Mutating an antibody Fv against CheD

The target was the probable chemoreceptor glutamine deamidase CheD.

Target sequence: MTADTLALAPIQGFEHINRYWDRQRGIQAAKLLPGDYYVTDRAELITTVLGSCVAACVYCPGTGAGGMNHFMLPHTDHARFVSPEERCLSRASRYGNFAMEFLINGVLRYGGCRRDLQVKLFGGASVVANLGGVGVSNVEFVLAYVEREGMALVSYDLGGVFPRKIVFDPRTGSVKLKNLEQLTNDTIVRRESSYQQIVNGMAPEGSVELFTG

Starting Fv, numbered sequentially along each chain: VH: EVQLQESGPSLVKPSQTLSLTCSVTGDSSRSNPWSWIRKFPGNKLEYMGYIFSSGKAYYHPSLKSRISITRDTSKNQYYLQLNSVTTEDTATYYCASFLGDVWGAGTTVTVSS VL: DIVLTQSPATLSVTPGDSVSLSCRASQSVSKFLHWYQQKSHESPRLLIKYATTLESGIPSRFSGSGSGTDFTLSINSVETEDFGMYFCQQSRKKPRTFGGGTKLEIK

Co-folded model of the target and the binder:
Amino acid sequence: MTADTLALAPIQGFEHINRYWDRQRGIQAAKLLPGDYYVTDRAELITTVLGSCVAACVYCPGTGAGGMNHFMLPHTDHARFVSPEERCLSRASRYGNFAMEFLINGVLRYGGCRRDLQVKLFGGASVVANLGGVGVSNVEFVLAYVEREGMALVSYDLGGVFPRKIVFDPRTGSVKLKNLEQLTNDTIVRRESSYQQIVNGMAPEGSVELFTG
Amino acid sequence: EVQLQESGPSLVKPSQTLSLTCSVTGDSSRSNPWSWIRKFPGNKLEYMGYIFSSGKAYYHPSLKSRISITRDTSKNQYYLQLNSVTTEDTATYYCASFLGDVWGAGTTVTVSS
Amino acid sequence: DIVLTQSPATLSVTPGDSVSLSCRASQSVSKFLHWYQQKSHESPRLLIKYATTLESGIPSRFSGSGSGTDFTLSINSVETEDFGMYFCQQSRKKPRTFGGGTKLEIK
Repeated sequence: MTADTLALAPIQGFEHINRYWDRQRGIQAAKLLPGDYYVTDRAELITTVLGSCVAACVYCPGTGAGGMNHFMLPHTDHARFVSPEERCLSRASRYGNFAMEFLINGVLRYGGCRRDLQVKLFGGASVVANLGGVGVSNVEFVLAYVEREGMALVSYDLGGVFPRKIVFDPRTGSVKLKNLEQLTNDTIVRRESSYQQIVNGMAPEGSVELFTG
Repeated sequence: EVQLQESGPSLVKPSQTLSLTCSVTGDSSRSNPWSWIRKFPGNKLEYMGYIFSSGKAYYHPSLKSRISITRDTSKNQYYLQLNSVTTEDTATYYCASFLGDVWGAGTTVTVSS
Repeated sequence: DIVLTQSPATLSVTPGDSVSLSCRASQSVSKFLHWYQQKSHESPRLLIKYATTLESGIPSRFSGSGSGTDFTLSINSVETEDFGMYFCQQSRKKPRTFGGGTKLEIK
């Protein structure tokens, strides 16, 4: 049998997500690239590799649904002034809020309440080529978001200097993590740099096309 | 493994400023935010506040007028400053991780003339 | 501020007994209630997070239950190393607050 024997059809709205059969684990998996998110209640894993980007893994125990995103913040335009209610509406904050809101709303479409969700956070490494502190900004944003929104942060593995591979089981909320200690793999750096250029070039309100497909 | 260690004076006079340092060593993947928590005589615990590595801090409302939490990310150190102390500020001061799974050893500060 | 009331203030038991410690919140904290142990001359140690989830490395004789306003920490077959203070802490609303503690002591 070929590696293309998938038992499950693509989920509507996620047809662009790369899905494959994970032979080692005997289950299908969805692989996220920078800017992707994916939500499911099915017997499948969600995987990604993180450099300076962050991933949130959101799990709803009552429904068995969960999802993951993969994003970084665009560069912030510091000259923009907004009202106190709109302070989180800076370009970076709007983009990050959309990344989290699409994921959370996607999980809640299966039922449950926001207060029932469990969150795990990963990524935000200071890779060698990142002199602007992008990983630190991504880490600060995602932690602040979870605190501000009153969500249950179960665990996190953020910062450091190594990229990470993570494998999330949305049915159980389990995440397995491996540090990628060989920083000479420039595929991760190139992929994140390309994504960074795209998000930095977006309109000031940010674009949701990176998260919707 | 992440290790937290508090340091600072053990005795401070009333009306003075209490200044403590939290030094963070080991695996930085469990970085920020870091919290300050104190335990009074009589075993009452108070969550004083926390700080992100960006410098953004949250403070307990009852302390807001006299507390400052700051950091130096190059030294991986986090600082507590409490102004205008009274004998009621006598406590053991801890730094701790945001999720509460890692704590420093604590440092006992007595406020007395 | 959310007030957490722990009872009893002191609980005297013999090793091998099973015990339950209560924490009551002044308003709902949903599942955002955590339990800590503090032995003499030690720092607090996280036991239970989000009402029921056992922290890694904590013995299975500890368990937590409850939601909303009423929470219980249970210790099945108390061991001599379990004596000390137990605190609940909520993280549902700022400021985060602690209960007044329960002292578990040898009878």

Every structure and outcome here reflects a computational prediction of the interface, not a laboratory measurement.

Step 1 was VH G100L, in CDR-H3, where the glycine had no consistent contact with CheD. The mutant was predicted to outperform the starting design and became the reference. Leucine made no consistent contact either, so the interface did not explain the gain; it may have steadied the loop.

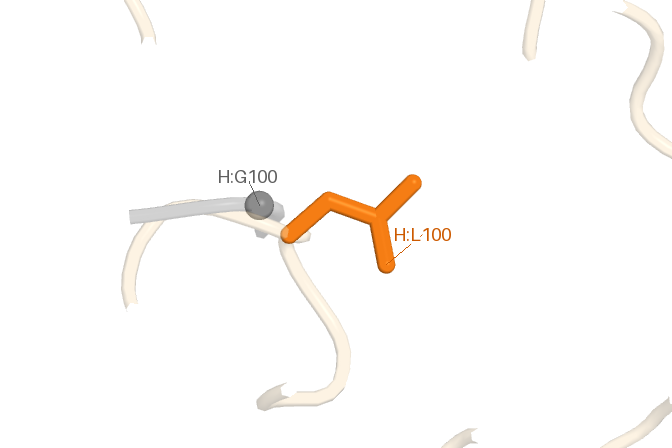
VH G100L, with no target residue near enough to draw; close-ups show old side chains in gray, new ones in orange and target residues in blue. In every panel, a dashed line is a polar contact in that particular model; only those that persist from model to model count as bonds in the text.

Step 2 was VH S54G, in CDR-H2. The serine hydrogen-bonded to Glu140 on a target helix. The mutation made for a worse predicted binder and was dropped. Glycine only grazed CheD's Val136 and Glu140, and losing the hydroxyl that bonded to the carboxylate was the likely cost.

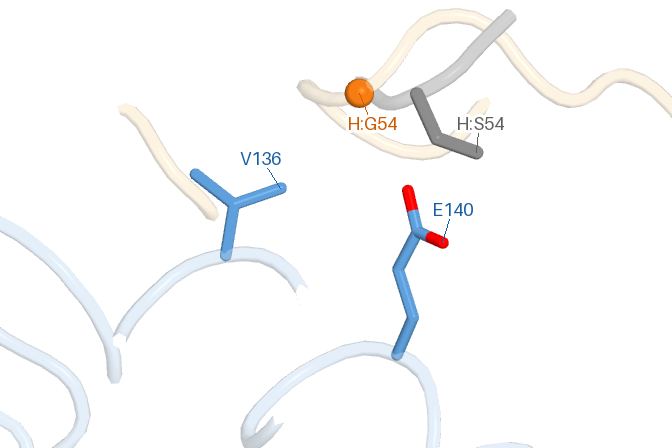
VH S54G beside target Val136 and Glu140.

Step 3 was VH F98D, in CDR-H3, where the ring lightly touched CheD's Glu147, Leu153 and Tyr156. Predicted binding worsened sharply, and Phe98 stayed. The mutant could not be placed reliably on the target. Aspartate probably suited neither the hydrophobic neighbors nor the negative charge of Glu147.

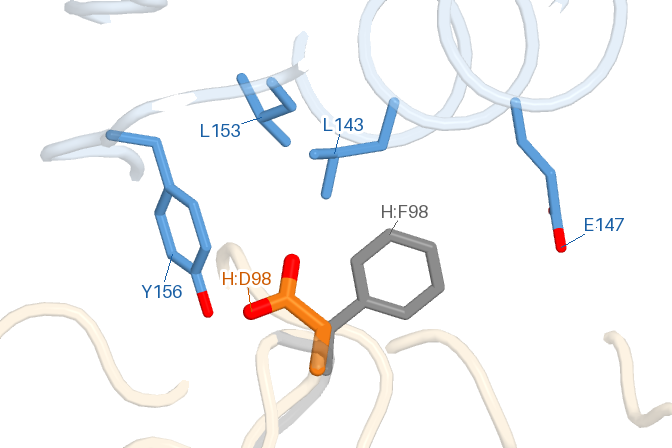
VH F98D, overlaid on the earlier pose, with target Leu143, Glu147, Leu153 and Tyr156.

Step 4 was VH S31G, in CDR-H1. The serine shared a main-chain hydrogen bond with Leu158 on a target strand. Predicted affinity rose, and this design became the reference. Glycine merely brushed CheD's Tyr156, but its neighbors gained backbone hydrogen bonds: VH Ser29 with Leu158, and VH Arg30 and Asn32 with Tyr156. Glycine's flexibility may have let the loop settle along the strand.

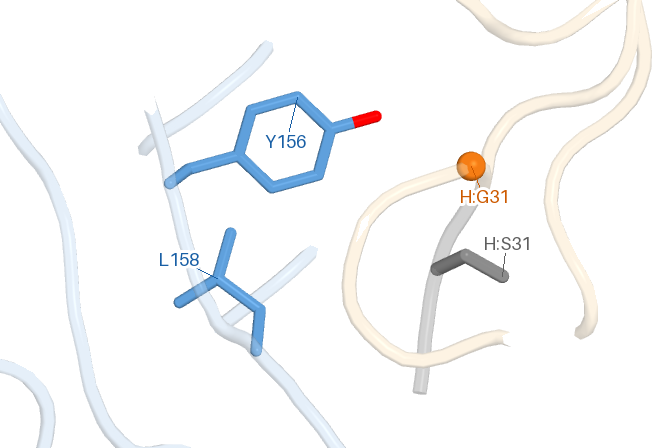
VH S31G with target Tyr156 and Leu158.

Step 5 was VH L99F, in CDR-H3, where leucine rested against CheD's Leu153 and Tyr156. The mutation severely impaired predicted binding and was discarded. No dependable binding arrangement emerged. Both residues are hydrophobic, so the larger, rigid ring was probably the wrong shape for this space.

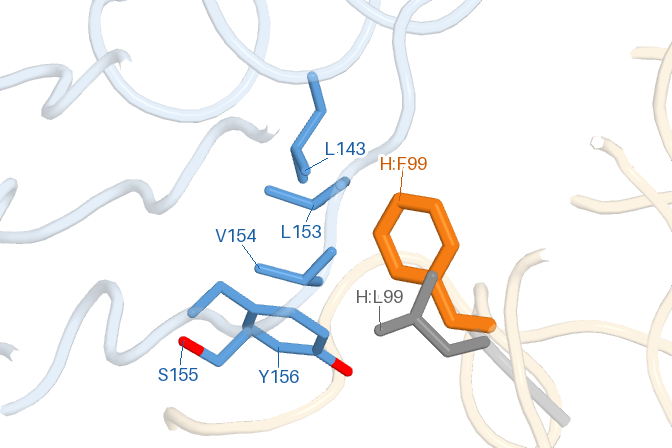
VH L99F with target Leu143, Leu153, Val154, Ser155 and Tyr156.

Step 6 was VL Y50P, in CDR-L2. The tyrosine lay against Ala152 and Leu153 in a target loop and hydrogen-bonded to the Leu153 backbone. The mutant underperformed the reference in the prediction and was set aside. Proline kept no lasting contact, presumably because it lacked both the reach and a hydrogen-bond donor.

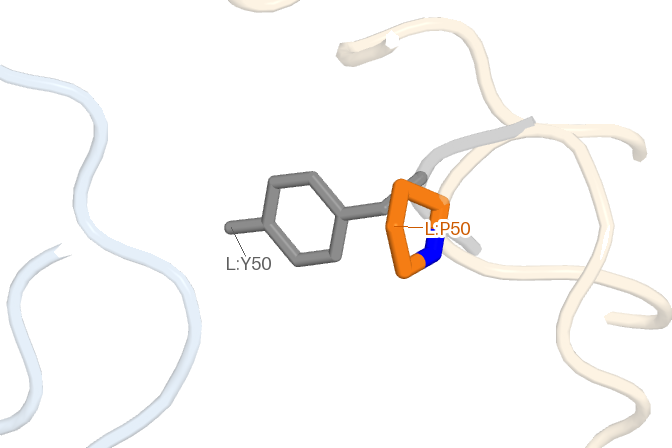
VL Y50P, with the old binder overlaid on the new pose and no target residue near enough to draw.

Step 7 was VL F32P, in CDR-L1, where the ring covered CheD's Gly150, Met151 and Ala152. Predicted binding was essentially unchanged, and the reference stood. Proline only skimmed Gly150, while VL Arg92 moved against that residue. Either this compensated, or the ring had contributed less than its contacts suggested.

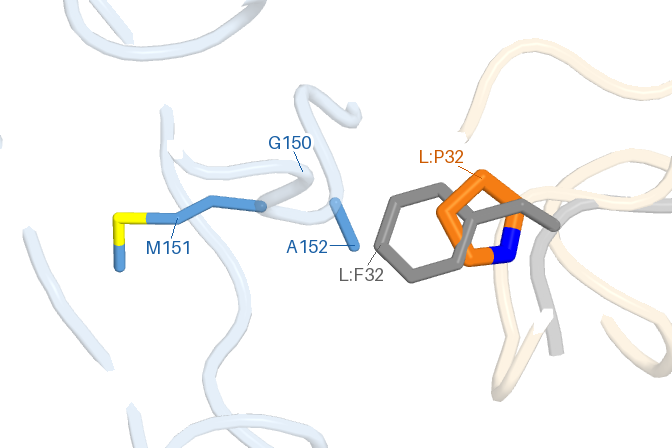
VL F32P with target Gly150, Met151 and Ala152.

Step 8 was VH S54N, again replacing the serine bonded to CheD's Glu140. Predicted binding worsened greatly, and serine was retained. Asparagine leaned on target Val136 instead, and VH Pro33 gained contact with Leu143. Although an amide can donate hydrogen bonds, it apparently could not reproduce the short hydroxyl's geometry.

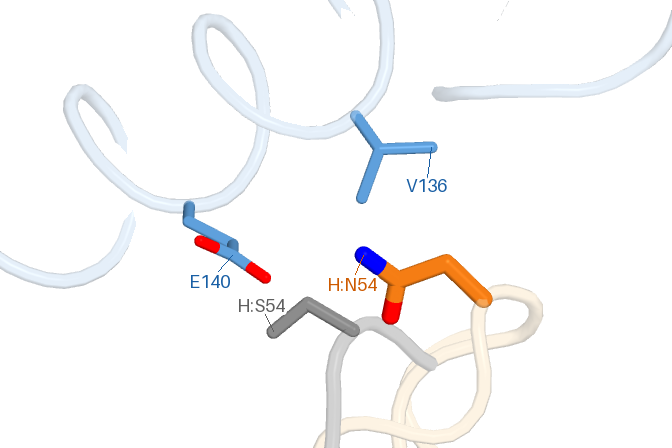
VH S54N with target Val136 and Glu140.

Step 9 was VH Y50S, in CDR-H2. This tyrosine pressed against CheD's Glu147 and hydrogen-bonded to it. Computed affinity fell steeply, so the mutation was not kept. The model found no convincing placement for the mutant. Serine preserved a hydroxyl but was probably too short to reach the glutamate or fill the vacated space.

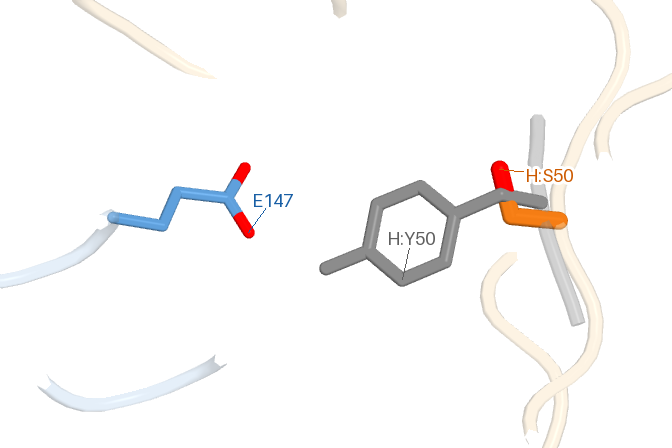
VH Y50S with target Glu147.

Step 10 was VH F52R, in CDR-H2, where the ring lay on Glu140 and Leu143 of the target helix. The mutation badly impaired predicted binding and was dropped. The complex could not be modelled with confidence. Despite the nearby glutamate, a flexible, charged chain seemed a poor substitute for a flat, nonpolar cover over the leucine.

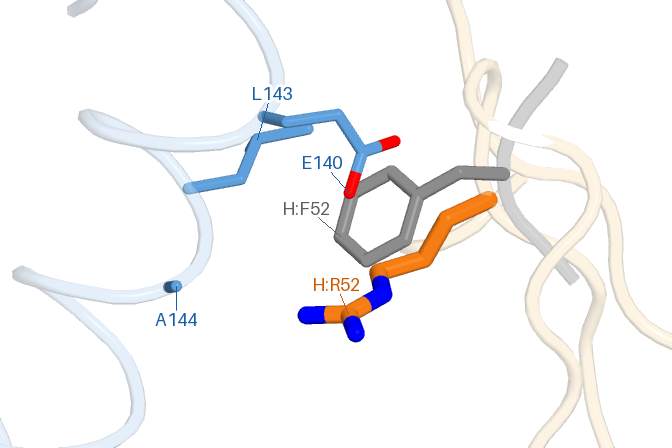
VH F52R with target Glu140, Leu143 and Ala144.

Step 11 was VH S54K, exchanging the serine partner of CheD's Glu140 for a positive charge. The mutant was predicted to underperform the reference, which was kept. Lysine only glanced off target Ser137 and Glu140, forming no salt bridge. VL Lys31 gained a hydrogen bond to the Arg115 backbone, while VH Ser29 lost one to Asp157. Like glycine and asparagine, lysine gave up serine's bond, suggesting that precise fit mattered more than charge.

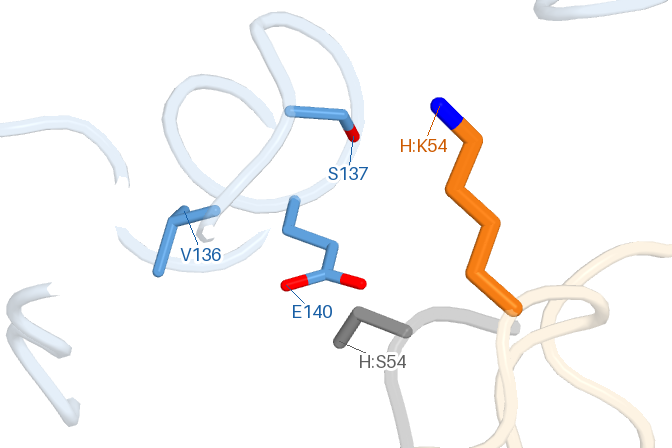
VH S54K with target Val136, Ser137 and Glu140.

Step 12 was VL R92D, in CDR-L3, where arginine hydrogen-bonded to the backbone of CheD's Gly150. The mutation made for a better predicted binder, which became the reference. Aspartate formed a salt bridge with target Arg115, against which VL Phe32 now also rested. VL Lys31 gained a hydrogen bond to the Asp116 backbone, and VH Arg30 met Tyr156 with new packing. Glu147, however, lost its hydrogen bond to VH Tyr50 and its salt bridge to VL Lys94. Replacing a like charge near Arg115 with an opposite one probably outweighed those losses.

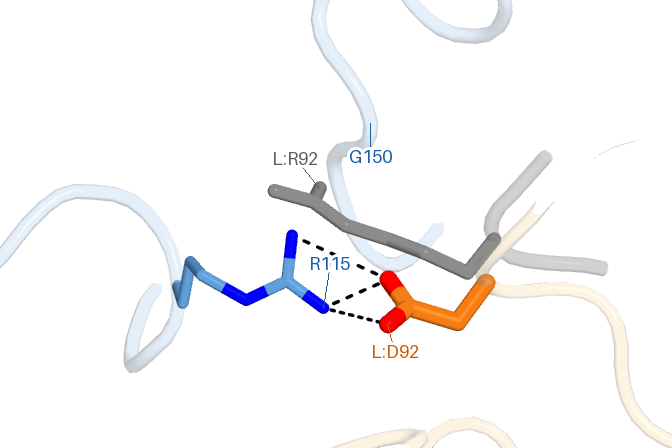
VL R92D with target Arg115 and Gly150.

Step 13 was VH Y50R, replacing a tyrosine that by now only grazed CheD's Glu147. Predicted binding held about steady, and the reference was unchanged. Arginine formed a salt bridge with Glu147. VH Phe52 gained contact with Ala144 and VH Phe98 with Leu153, while VH Arg30 lost its packing against Tyr156. Taken with the serine result, this suggested that the position needed a large side chain reaching toward Glu147, with no clear benefit from charge.

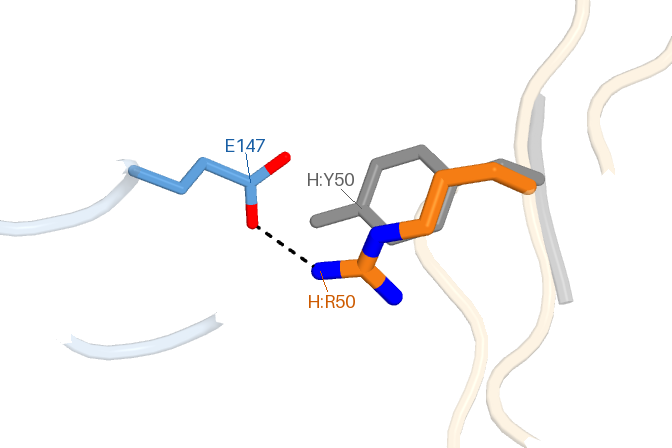
VH Y50R with target Glu147.

Step 14 was VL K31R, in CDR-L1. The lysine hydrogen-bonded to the backbones of CheD's Arg115 and Asp116. Predicted affinity was lowered, and lysine stayed. Arginine kept those bonds, added one to the Leu117 backbone and lay against Asp116, but VH Lys56 lost its salt bridge with Glu140. The bulkier group may have shifted the whole Fv, trading a distant interaction for local ones.

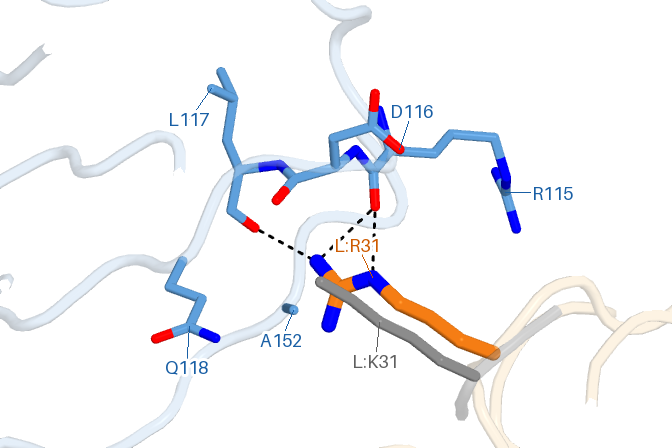
VL K31R with target Arg115, Asp116, Leu117, Gln118 and Ala152.

The best design was the step 12 reference, carrying VH S31G + VH G100L + VL R92D. It was predicted to bind far better than the starting Fv, with a confidently modelled interface.

Final sequence: VH: EVQLQESGPSLVKPSQTLSLTCSVTGDSSRGNPWSWIRKFPGNKLEYMGYIFSSGKAYYHPSLKSRISITRDTSKNQYYLQLNSVTTEDTATYYCASFLLDVWGAGTTVTVSS VL: DIVLTQSPATLSVTPGDSVSLSCRASQSVSKFLHWYQQKSHESPRLLIKYATTLESGIPSRFSGSGSGTDFTLSINSVETEDFGMYFCQQSDKKPRTFGGGTKLEIK

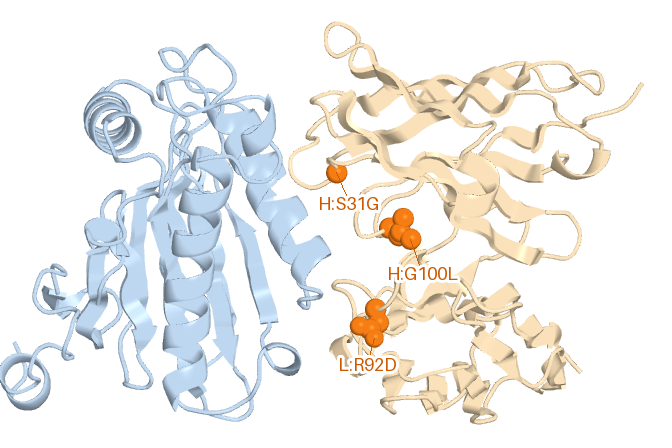
The final complex, with CheD in pale blue, the Fv in pale orange and side chains differing from the start as orange spheres.

The predictions favored a hydrophobic core over CheD's Leu143, Leu153 and Tyr156, supplied by VH Phe52, VH Phe98, VH Leu99 and VL Tyr50. Beside it, CDR-H1 made backbone bonds to target Tyr156 and Leu158, with glycine preferred to serine at VH 31. Leucine was preferred to glycine at VH 100, without direct contact.

Around that core, they favored well-placed polar partners. Target Glu140 paired with the small hydroxyl of VH Ser54 and with VH Lys56. Glu147 paired with VL Arg96 and suited a large neighbor, tyrosine or arginine, at VH 50. Arg115 called for an acidic side chain at VL 92, with lysine at VL 31 binding the nearby backbone.

The predictions argued against charges at VH 52 or 98, a bulkier ring at VH 99, a short residue at VH 50, proline at VL 50, arginine at VL 31 and every tested replacement of VH Ser54.